# Minibinder design against a TerB family protein

The target was a TerB family tellurite resistance protein from Bacteroidota.

Target sequence: MNFFNPIKEKMNEKLSLLKELIKLSRVDKEVRDEEYQFLVIIAKTLGISNQELDDIFKKYIEFTPPKLEPHRILQFQRLVLLANVDLELDKKELSHLKKAGFLLGLREEAINKVIQEMHNHERGLIPEKILIDIFKVFHN

Starting binder: MSEEFSDEDRKELRKINETFDLIFDIRDLIVQIRRIKKSGEDNEEEIKKLLSQIRSLFKEIAKVLKQ

The two are predicted to dock like this:
Amino acid sequence: MNFFNPIKEKMNEKLSLLKELIKLSRVDKEVRDEEYQFLVIIAKTLGISNQELDDIFKKYIEFTPPKLEPHRILQFQRLVLLANVDLELDKKELSHLKKAGFLLGLREEAINKVIQEMHNHERGLIPEKILIDIFKVFHN
Amino acid sequence: MSEEFSDEDRKELRKINETFDLIFDIRDLIVQIRRIKKSGEDNEEEIKKLLSQIRSLFKEIAKVLKQ
């Protein structure tokens, strides 16, 4: 268990988010040209340059979760939506999404509820009120 | 003991959803371009039209991120 203990203080939240997006998108260990174009779009949305994206592909970079739970939930929502962009949300991608939520330090019950809820919304676009209410129930 | 969502956090959640809705639109246009290229039909005019739409959606994403 080295993701959390050897990780020095959060240095760049944008880079940490992109690492998790890349890990999720590499379920089959292959990056096609079309998938790379989607990653470029997402990286640009997150303010990450093309050079930084290229550097990340060339080496492993460890994940650093945000300190505050609301920020971890924001991160999880990004991962949920990224998984839905692929058009092929299969059992392997669901398993990796659950693992990502666990590594973010979110409660398993809340993770499962979000995954259940995303199926009730087009494109997995869960409204912010519903997402917040899910985590309020499991965060007393 | 409780961690509360601030107004900034709620705004960020709405921005995340708005941004990804536009990313889904871009993804759909890219899939359409792939289908045209895979068909082998020379349809440069249609591909240019779709690329123009993608560029417009990138501008909308930039606008959302500046809010």
């Amino acid at each position: 268990m080295n993701f959390f203990n050897p990780i020095k203080e959060k240095m760049n939240e944008k880079l940490s988010l992109l690492k998790e997006l890349i890990k999720l998108s590499r379920v089959d260990k292959e990056v096609r040209d079309e998938e790379y174009q989607f990653l470029v779009i997402i990286a640009k949305t997150l303010g990450i340059s093309n050079q930084e994206l290229d550097d990340i592909f060339k080496k492993y970079i460890e994940f650093t979760p945000p300190k505050l739970e609301p920020h971890r939930i924001l991160q999880f929502q990004r991962l949920v939506l990224l998984a839905n962009v692929d058009l092929e949300l299969d059992k392997k991608e669901l398993s990796h999404l659950k693992k990502a939520g666990f590594l973010l330090g979110l409660r398993e019950e809340a993770i499962n509820k979000v995954i259940q809820e995303m199926h009730n919304h087009e494109r997995g676009l869960i409204p912010e009120k519903i997402l917040i209410d899910i985590f309020k129930v499991f965060h007393n | 003991m409780s961690e509360e969502f601030s107004d900034e956090d709620r705004k960020e959640l709405r921005k995340i959803n708005e941004t990804f809705d536009l990313i889904f639109d871009i993804r759909d246009l890219i899939v359409q371009i792939r289908r045209i290229k895979k068909s082998g039909e020379d349809n440069e005019e249609e591909i240019k039209k779709l690329l123009s739409q993608i560029r417009s959606l990138f501008k909308e994403i930039a606008k959302v991120l500046k809010q």

All structures and binding effects described here were predicted by computation, and none was measured in a laboratory.

## Round 1: p.Arg27Glu and p.Ile61Thr

The starting binder was the first template, the design to be mutated and compared against. Its Arg27 lay against target Phe38, Val85 and Leu87 and hydrogen-bonded to the Val85 backbone, while its Ile61 made no steady contact.

With both mutations, the binder was predicted to bind more loosely, and the template was retained. Glu27 touched only target Leu87, and Thr61 stayed off the interface. The shorter, acidic side chain probably covered this hydrophobic patch less well, although an effect of Thr61 could not be excluded.

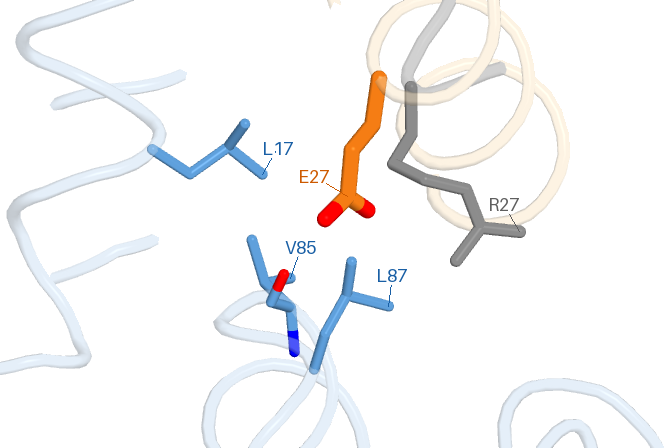
The p.Arg27Glu site by target Val85 and Leu87, with the old binder laid onto the new pose (old side chain gray, new one orange, target residues blue). The close-ups each come from a single predicted structure, whose polar contacts are dashed; a bond that most other predictions lack is treated as absent in the text.

## Round 2: p.Asp9Thr and p.Arg34Met

Binder Asp9 hydrogen-bonded to target His71, and binder Arg34 only grazed target Glu35.

Computed affinity decreased, so neither mutation was kept. The binder shifted, with Thr9 meeting target Pro70 and Met34 reaching target Leu46. These nonpolar contacts may have been poor compensation for the lost hydrogen bond.

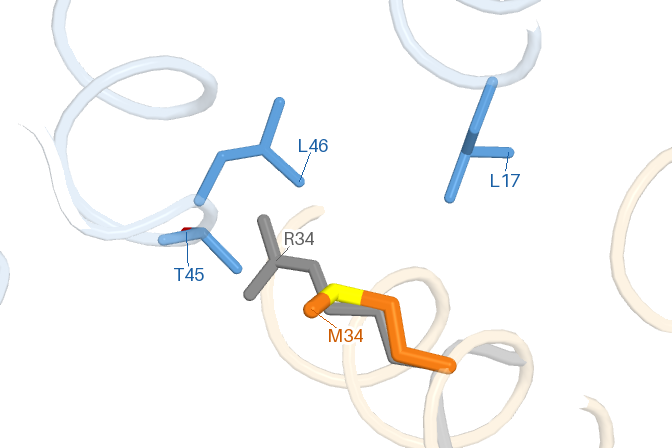
The p.Arg34Met site near target Thr45 and Leu46, with the old binder laid onto the new pose.

## Round 3: p.Phe20Met and p.Asp21Ser

Binder Phe20 rested on target Leu81, Leu82 and Val85. Binder Asp21 touched target Leu125 and engaged Arg123 through a salt bridge and a backbone hydrogen bond.

The mutations severely compromised predicted affinity and were dropped. No reliable pose emerged, so new contacts could not be assigned. Losing a broad aromatic ring from the hydrophobic center of the site was a plausible cause, though not separable from the serine's effect.

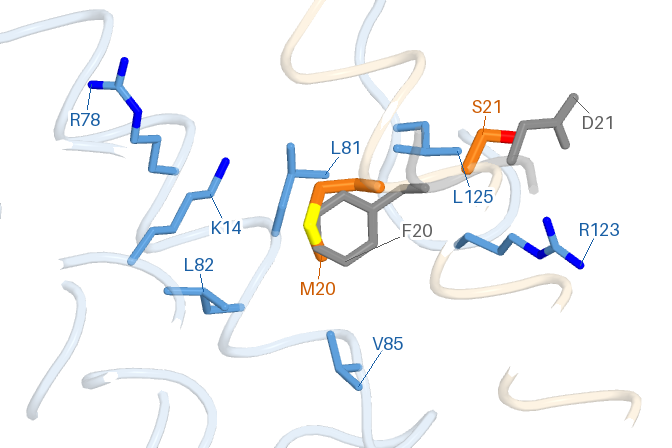
The p.Phe20Met and p.Asp21Ser sites with target Leu81, Leu82, Val85, Arg123 and Leu125.

## Round 4: p.Met1Asn and p.Phe58Tyr

Binder Met1 brushed target His139, and Phe58, in the binder's second helix, leaned on target Ile41.

This variant was expected to bind far more avidly and became the template. Asn1 made no steady contact, and Tyr58 stayed on target Ile41. Binder Ile23, Ile30 and Leu65 gained contacts with target Ile41, Glu34 and Lys44, respectively. Both helices may have seated better, but the mutated residues' own contacts did not explain so large a gain.

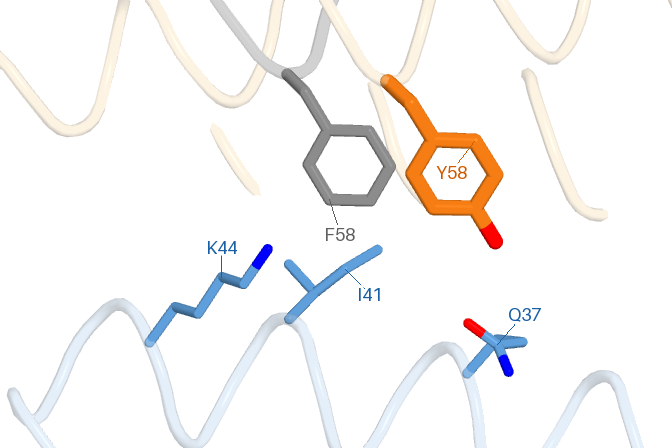
The p.Phe58Tyr site with target Gln37, Ile41 and Lys44.

## Round 5: p.Phe5Tyr and p.Arg34Leu

Phe5, in the binder's N-terminal loop, nestled against target Pro70, Ile73 and Ile132. Binder Arg34 now formed a salt bridge with target Glu34.

The pair likely disfavored complex formation, and strongly, so it was set aside. Tyr5 kept the same neighbors, but Leu34 lost touch with the target. The binder shifted, breaking its links from Asp9 to target His71 and from Glu12 to target Arg78. Either a hydroxyl in a nonpolar niche or the missing Arg34 salt bridge could have unsettled it.

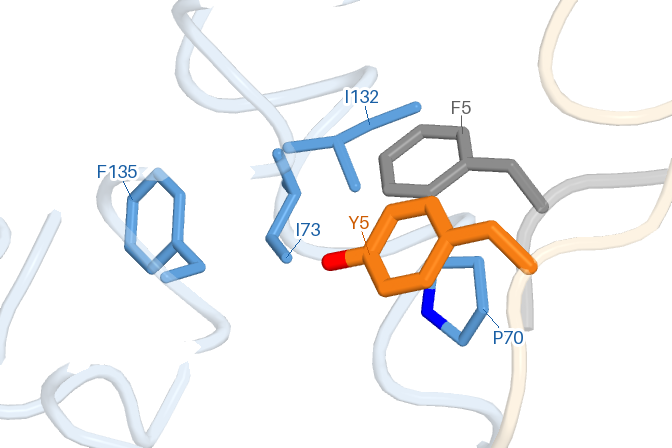
The p.Phe5Tyr site with target Pro70, Ile73, Ile132 and Phe135.

## Round 6: p.Glu3Asp and p.Phe5Met

Binder Glu3 hydrogen-bonded to the backbone of target Glu69, and binder Phe5 occupied the niche at target Pro70, Ile73 and Ile132.

In the prediction, the variant bound about as well as the template, which stayed in place. Asp3 touched target His139 and sat near the like-charged Glu69. Met5 preserved the phenylalanine's contacts, suggesting that a flexible hydrophobic chain could substitute for the ring.

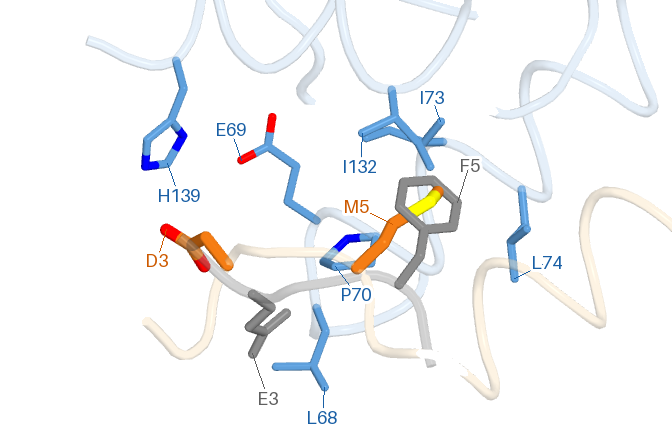
The p.Glu3Asp and p.Phe5Met sites with target Glu69, Pro70, Ile73, Ile132 and His139.

## Round 7: p.Glu3Arg and p.Phe24Ile

Binder Glu3 bonded to the target's Glu69 backbone, while Phe24, in the binder's first helix, covered target Asn84, Val85 and Arg123.

Predicted binding was about as tight as before, and the template was unchanged. Arg3 lay against target Glu69 and His139, and Ile24 against target Val85, Leu87 and Arg123. Position 3 seemed indifferent to charge, and isoleucine apparently supplied enough nonpolar surface at 24.

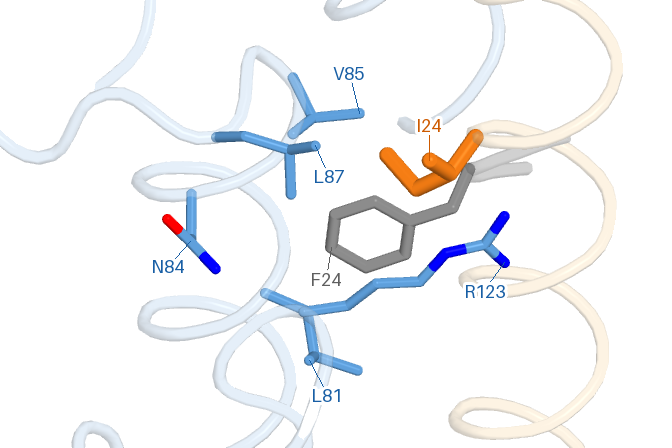
The p.Phe24Ile site with target Asn84, Val85, Leu87 and Arg123.

## Round 8: p.Asn1Tyr and p.Ile26Val

Binder Asn1 had no stable partner, and binder Ile26 touched target Phe38.

Modelled affinity fell, and the variant was discarded. Tyr1 reached target His139, but Val26 lost its contact, and binder Phe20 parted from target Ile42. Trimming a hydrophobic side chain perhaps cost more than a contact at the mobile terminus could repay.

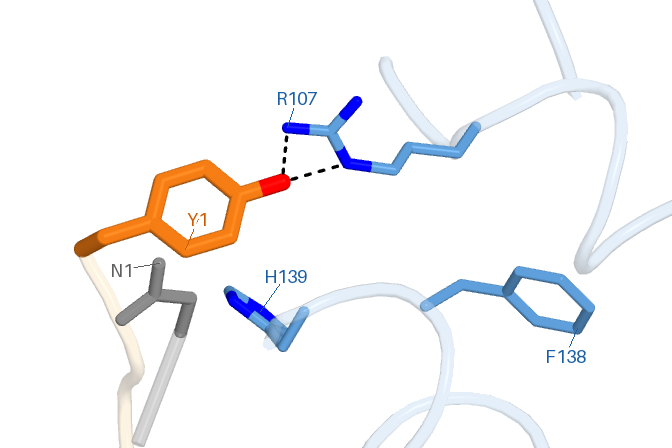
The p.Asn1Tyr site near target Phe138 and His139, with the old binder laid onto the new pose.

## Round 9: p.Ile16Lys and p.Asn17Met

Binder Ile16 sat against target Leu74 and Arg78. Binder Asn17 touched target Leu125 and hydrogen-bonded to Gln77 and the Ile126 backbone.

These mutations sharply reduced predicted affinity and were not kept. The complex could not be modelled with confidence. Lysine would have brought positive charge beside target Arg78, and methionine could not reproduce the asparagine's hydrogen bonds, so either might have contributed.

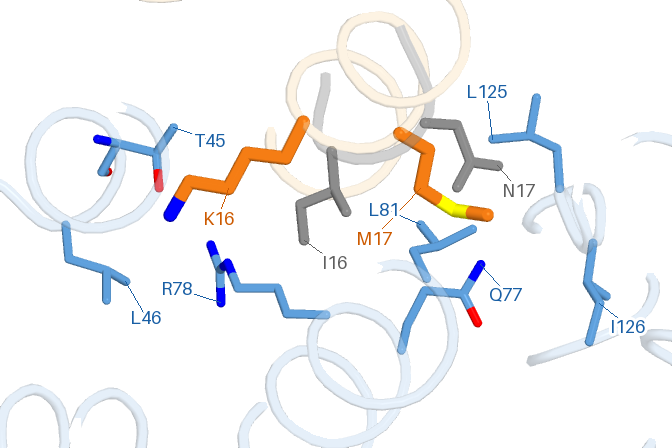
The p.Ile16Lys and p.Asn17Met sites near target Gln77, Arg78, Leu125 and Ile126, with the variant laid onto the earlier design's pose.

## Round 10: p.Glu4Phe and p.Asp21Arg

Binder Glu4 only skimmed target Pro70. Binder Asp21 had a salt bridge and a backbone hydrogen bond to target Arg123, and touched Leu125.

The variant was expected to bind more avidly and became the new template. Phe4 spread across target Glu69, Ile73, Ile132, Phe135, Lys136 and His139. Arg21 gave up the salt bridge but kept the other contacts, and binder Arg10 gained a salt bridge to target Glu128. Filling a largely hydrophobic patch with a ring was the likeliest explanation, although Phe4 was never tested alone.

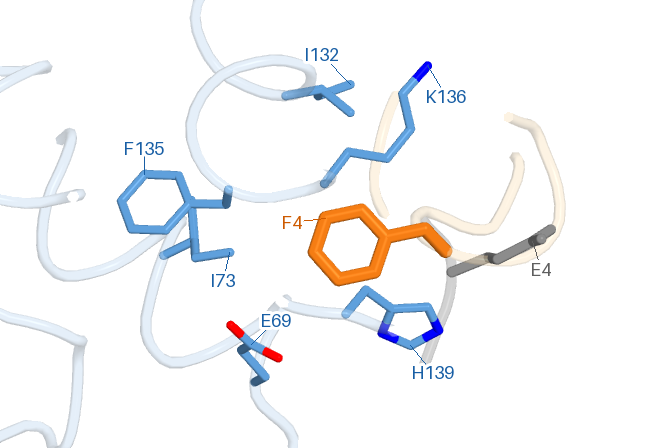
The p.Glu4Phe site with target Glu69, Ile73, Ile132, Phe135, Lys136 and His139.

## Round 11: p.Thr19Glu and p.Ile30Phe

Binder Thr19 made only glancing contact with target Ile41, and binder Ile30 rested on target Glu34.

Together the mutations likely disfavored complex formation, and the template stood. Glu19 met target Thr45, Phe30 stayed on target Glu34, and the salt bridge from binder Arg10 to target Glu128 disappeared. A carboxylate may have been ill suited to the mostly nonpolar surface around target Ile41.

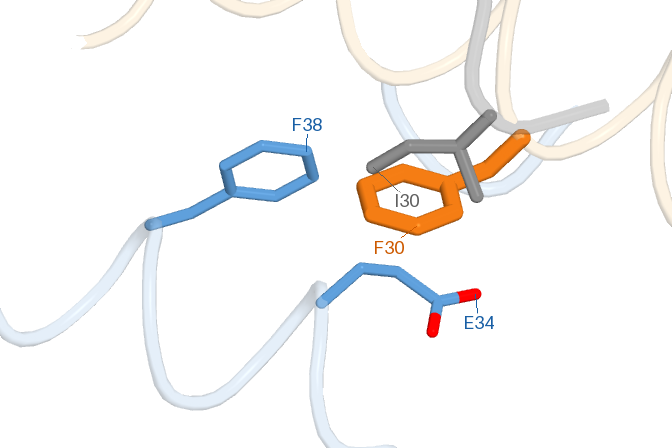
The p.Ile30Phe site with target Glu34 and Phe38.

## Round 12: p.Asn17Arg and p.Ile30Phe

Binder Asn17 hydrogen-bonded to target Gln77, and binder Ile30 touched target Glu34.

The variant was computed to bind roughly as well as the template and was not adopted. Arg17 bonded to the target's Ile126 backbone instead, apparently an even trade, while Phe30 remained on target Glu34. This tolerance of Phe30 pointed toward Glu19 as the liability in round 11.

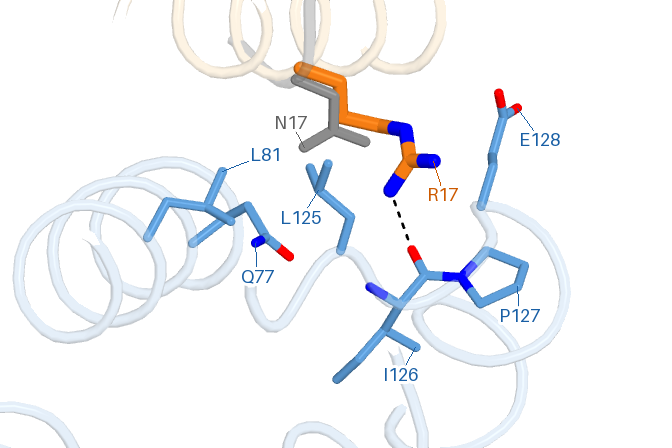
The p.Asn17Arg site with target Gln77, Leu125 and Ile126.

## Round 13: p.Asn17Arg and p.Leu65Lys

Binder Asn17 bonded to target Gln77, and Leu65, near the binder's C-terminus, lay across target Lys44 and Thr45.

Predicted binding was much looser, and the template was retained. Arg17 touched target Leu125 and Pro127 and bonded to the Leu125 backbone, while Lys65 bonded to the target's Thr45 backbone. Because Arg17 had just been tolerated, suspicion fell on Lys65, which replaced nonpolar contact with positive charge near target Lys44.

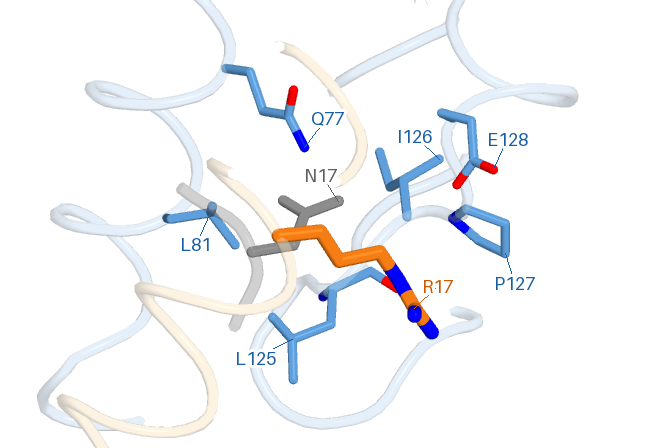
The p.Asn17Arg site with target Leu125, Ile126 and Pro127.

## Round 14: p.Phe5Tyr and p.Ile23Val

Binder Phe5 contacted target Pro70, Ile73 and Ile132, and binder Ile23 contacted target Phe38 and Ile41.

Computed affinity dropped steeply, so neither mutation was carried forward. Val23 kept its partners. Tyr5 added a hydrogen bond to target Glu69 and contact with Lys136, but binder Phe4 lost target Ile73, Ile132 and Phe135. The tyrosine may have displaced its neighbor. Both Tyr5 variants had fared poorly, though each carried a second mutation.

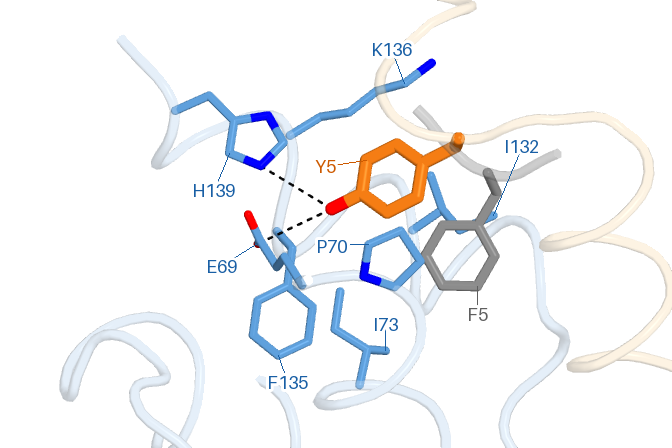
The p.Phe5Tyr site with target Glu69, Pro70, Ile73, Ile132 and Lys136.

## Round 15: p.Phe5Ile and p.Phe24Gln

Binder Phe5 filled the niche at target Pro70, Ile73 and Ile132, and binder Phe24 spanned target Leu81, Asn84, Val85 and Arg123.

The mutations compromised predicted affinity and were dropped. Ile5 no longer reached target Ile73. Gln24 bonded to the target's Val85 backbone but lost Leu81 and Asn84. Reduced hydrophobic coverage at either position probably outweighed the new bond.

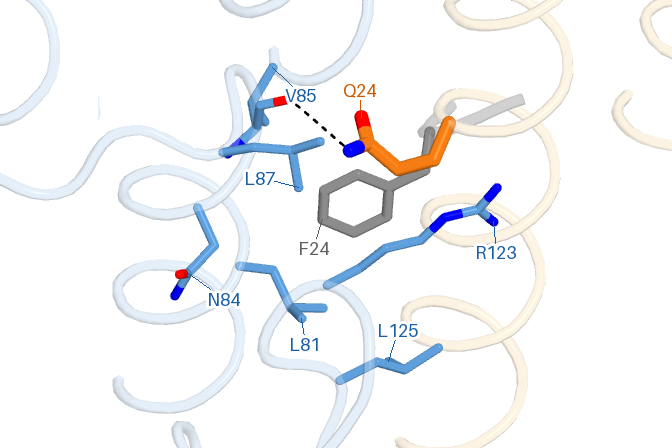
The p.Phe24Gln site with target Leu81, Asn84, Val85 and Arg123.

## Round 16: p.Asn17Arg and p.Arg27Lys

Binder Asn17 bonded to target Gln77. Binder Arg27 lay along target Phe38, Val85 and Leu87 and bonded to the Val85 backbone.

The variant was expected to bind about as avidly as the template, which remained in use. Arg17 again found the target's Ile126 backbone. Lys27 retained target Phe38 and Val85 without the hydrogen bond, suggesting that a long, basic side chain mattered more than that bond.

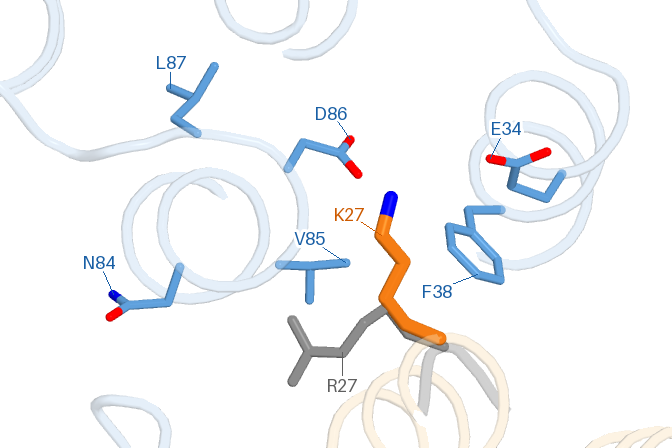
The p.Arg27Lys site with target Phe38, Val85 and Leu87.

## Round 17: p.Ile23Leu and p.Leu65Lys

Binder Ile23 sat against target Phe38 and Ile41, and binder Leu65 against target Lys44 and Thr45.

The pair likely disfavored complex formation and was not kept. Leu23 retained both partners, whereas Lys65 scarcely reached either of the leucine's. This echoed round 13, although altered shape at 23 might also have contributed, since binder Phe20 lost target Ile42.

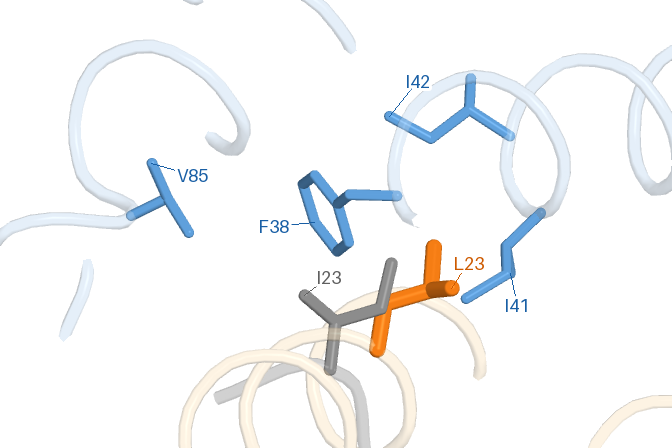
The p.Ile23Leu site with target Phe38, Ile41 and Ile42.

## The final design and the target's preferences

The best design came from round 10 and carried p.Met1Asn, p.Glu4Phe, p.Asp21Arg and p.Phe58Tyr. It had a confidently modelled interface and was predicted to bind far better than the starting binder.

Final binder: NSEFFSDEDRKELRKINETFRLIFDIRDLIVQIRRIKKSGEDNEEEIKKLLSQIRSLYKEIAKVLKQ

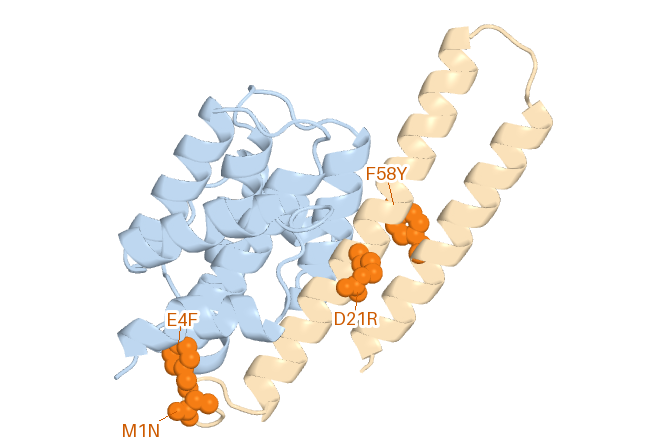
The final complex, with the target pale blue, the binder pale orange and the side chains that differ from the start as orange spheres.

The predictions favored a hydrophobic face on the binder's first helix, with Leu13, Ile16, Phe20 and Phe24 covering the target surface from Leu74 to Val85, and Ile23 and Ile26 against target Phe38. In the binder's loop, they favored Phe4 and either phenylalanine or methionine at 5, over target Ile73 and Ile132. The second helix contributed Tyr58 and Ile61 on target Ile41, and Leu65 on target Lys44 and Thr45.

Polar contacts bordered this surface. Binder Asp9 paired with target His71, Glu12 with target Arg78, Arg10 and Arg14 with target Glu128, Asp25 and Asp28 with target Arg123, and Arg34 with target Glu34. Binder position 17 suited a hydrogen-bonding asparagine or arginine, 27 suited arginine or lysine, 24 accepted isoleucine, and 3 tolerated either charge.

Because mutations came in pairs, individual liabilities remained inferences. The predictions argued against tyrosine at binder position 5, lysine at 16 or 65, glutamate at 19 or 27, glutamine at 24, and smaller side chains at 20, 23 or 26. Overall, they favored extending hydrophobic coverage while preserving the polar border.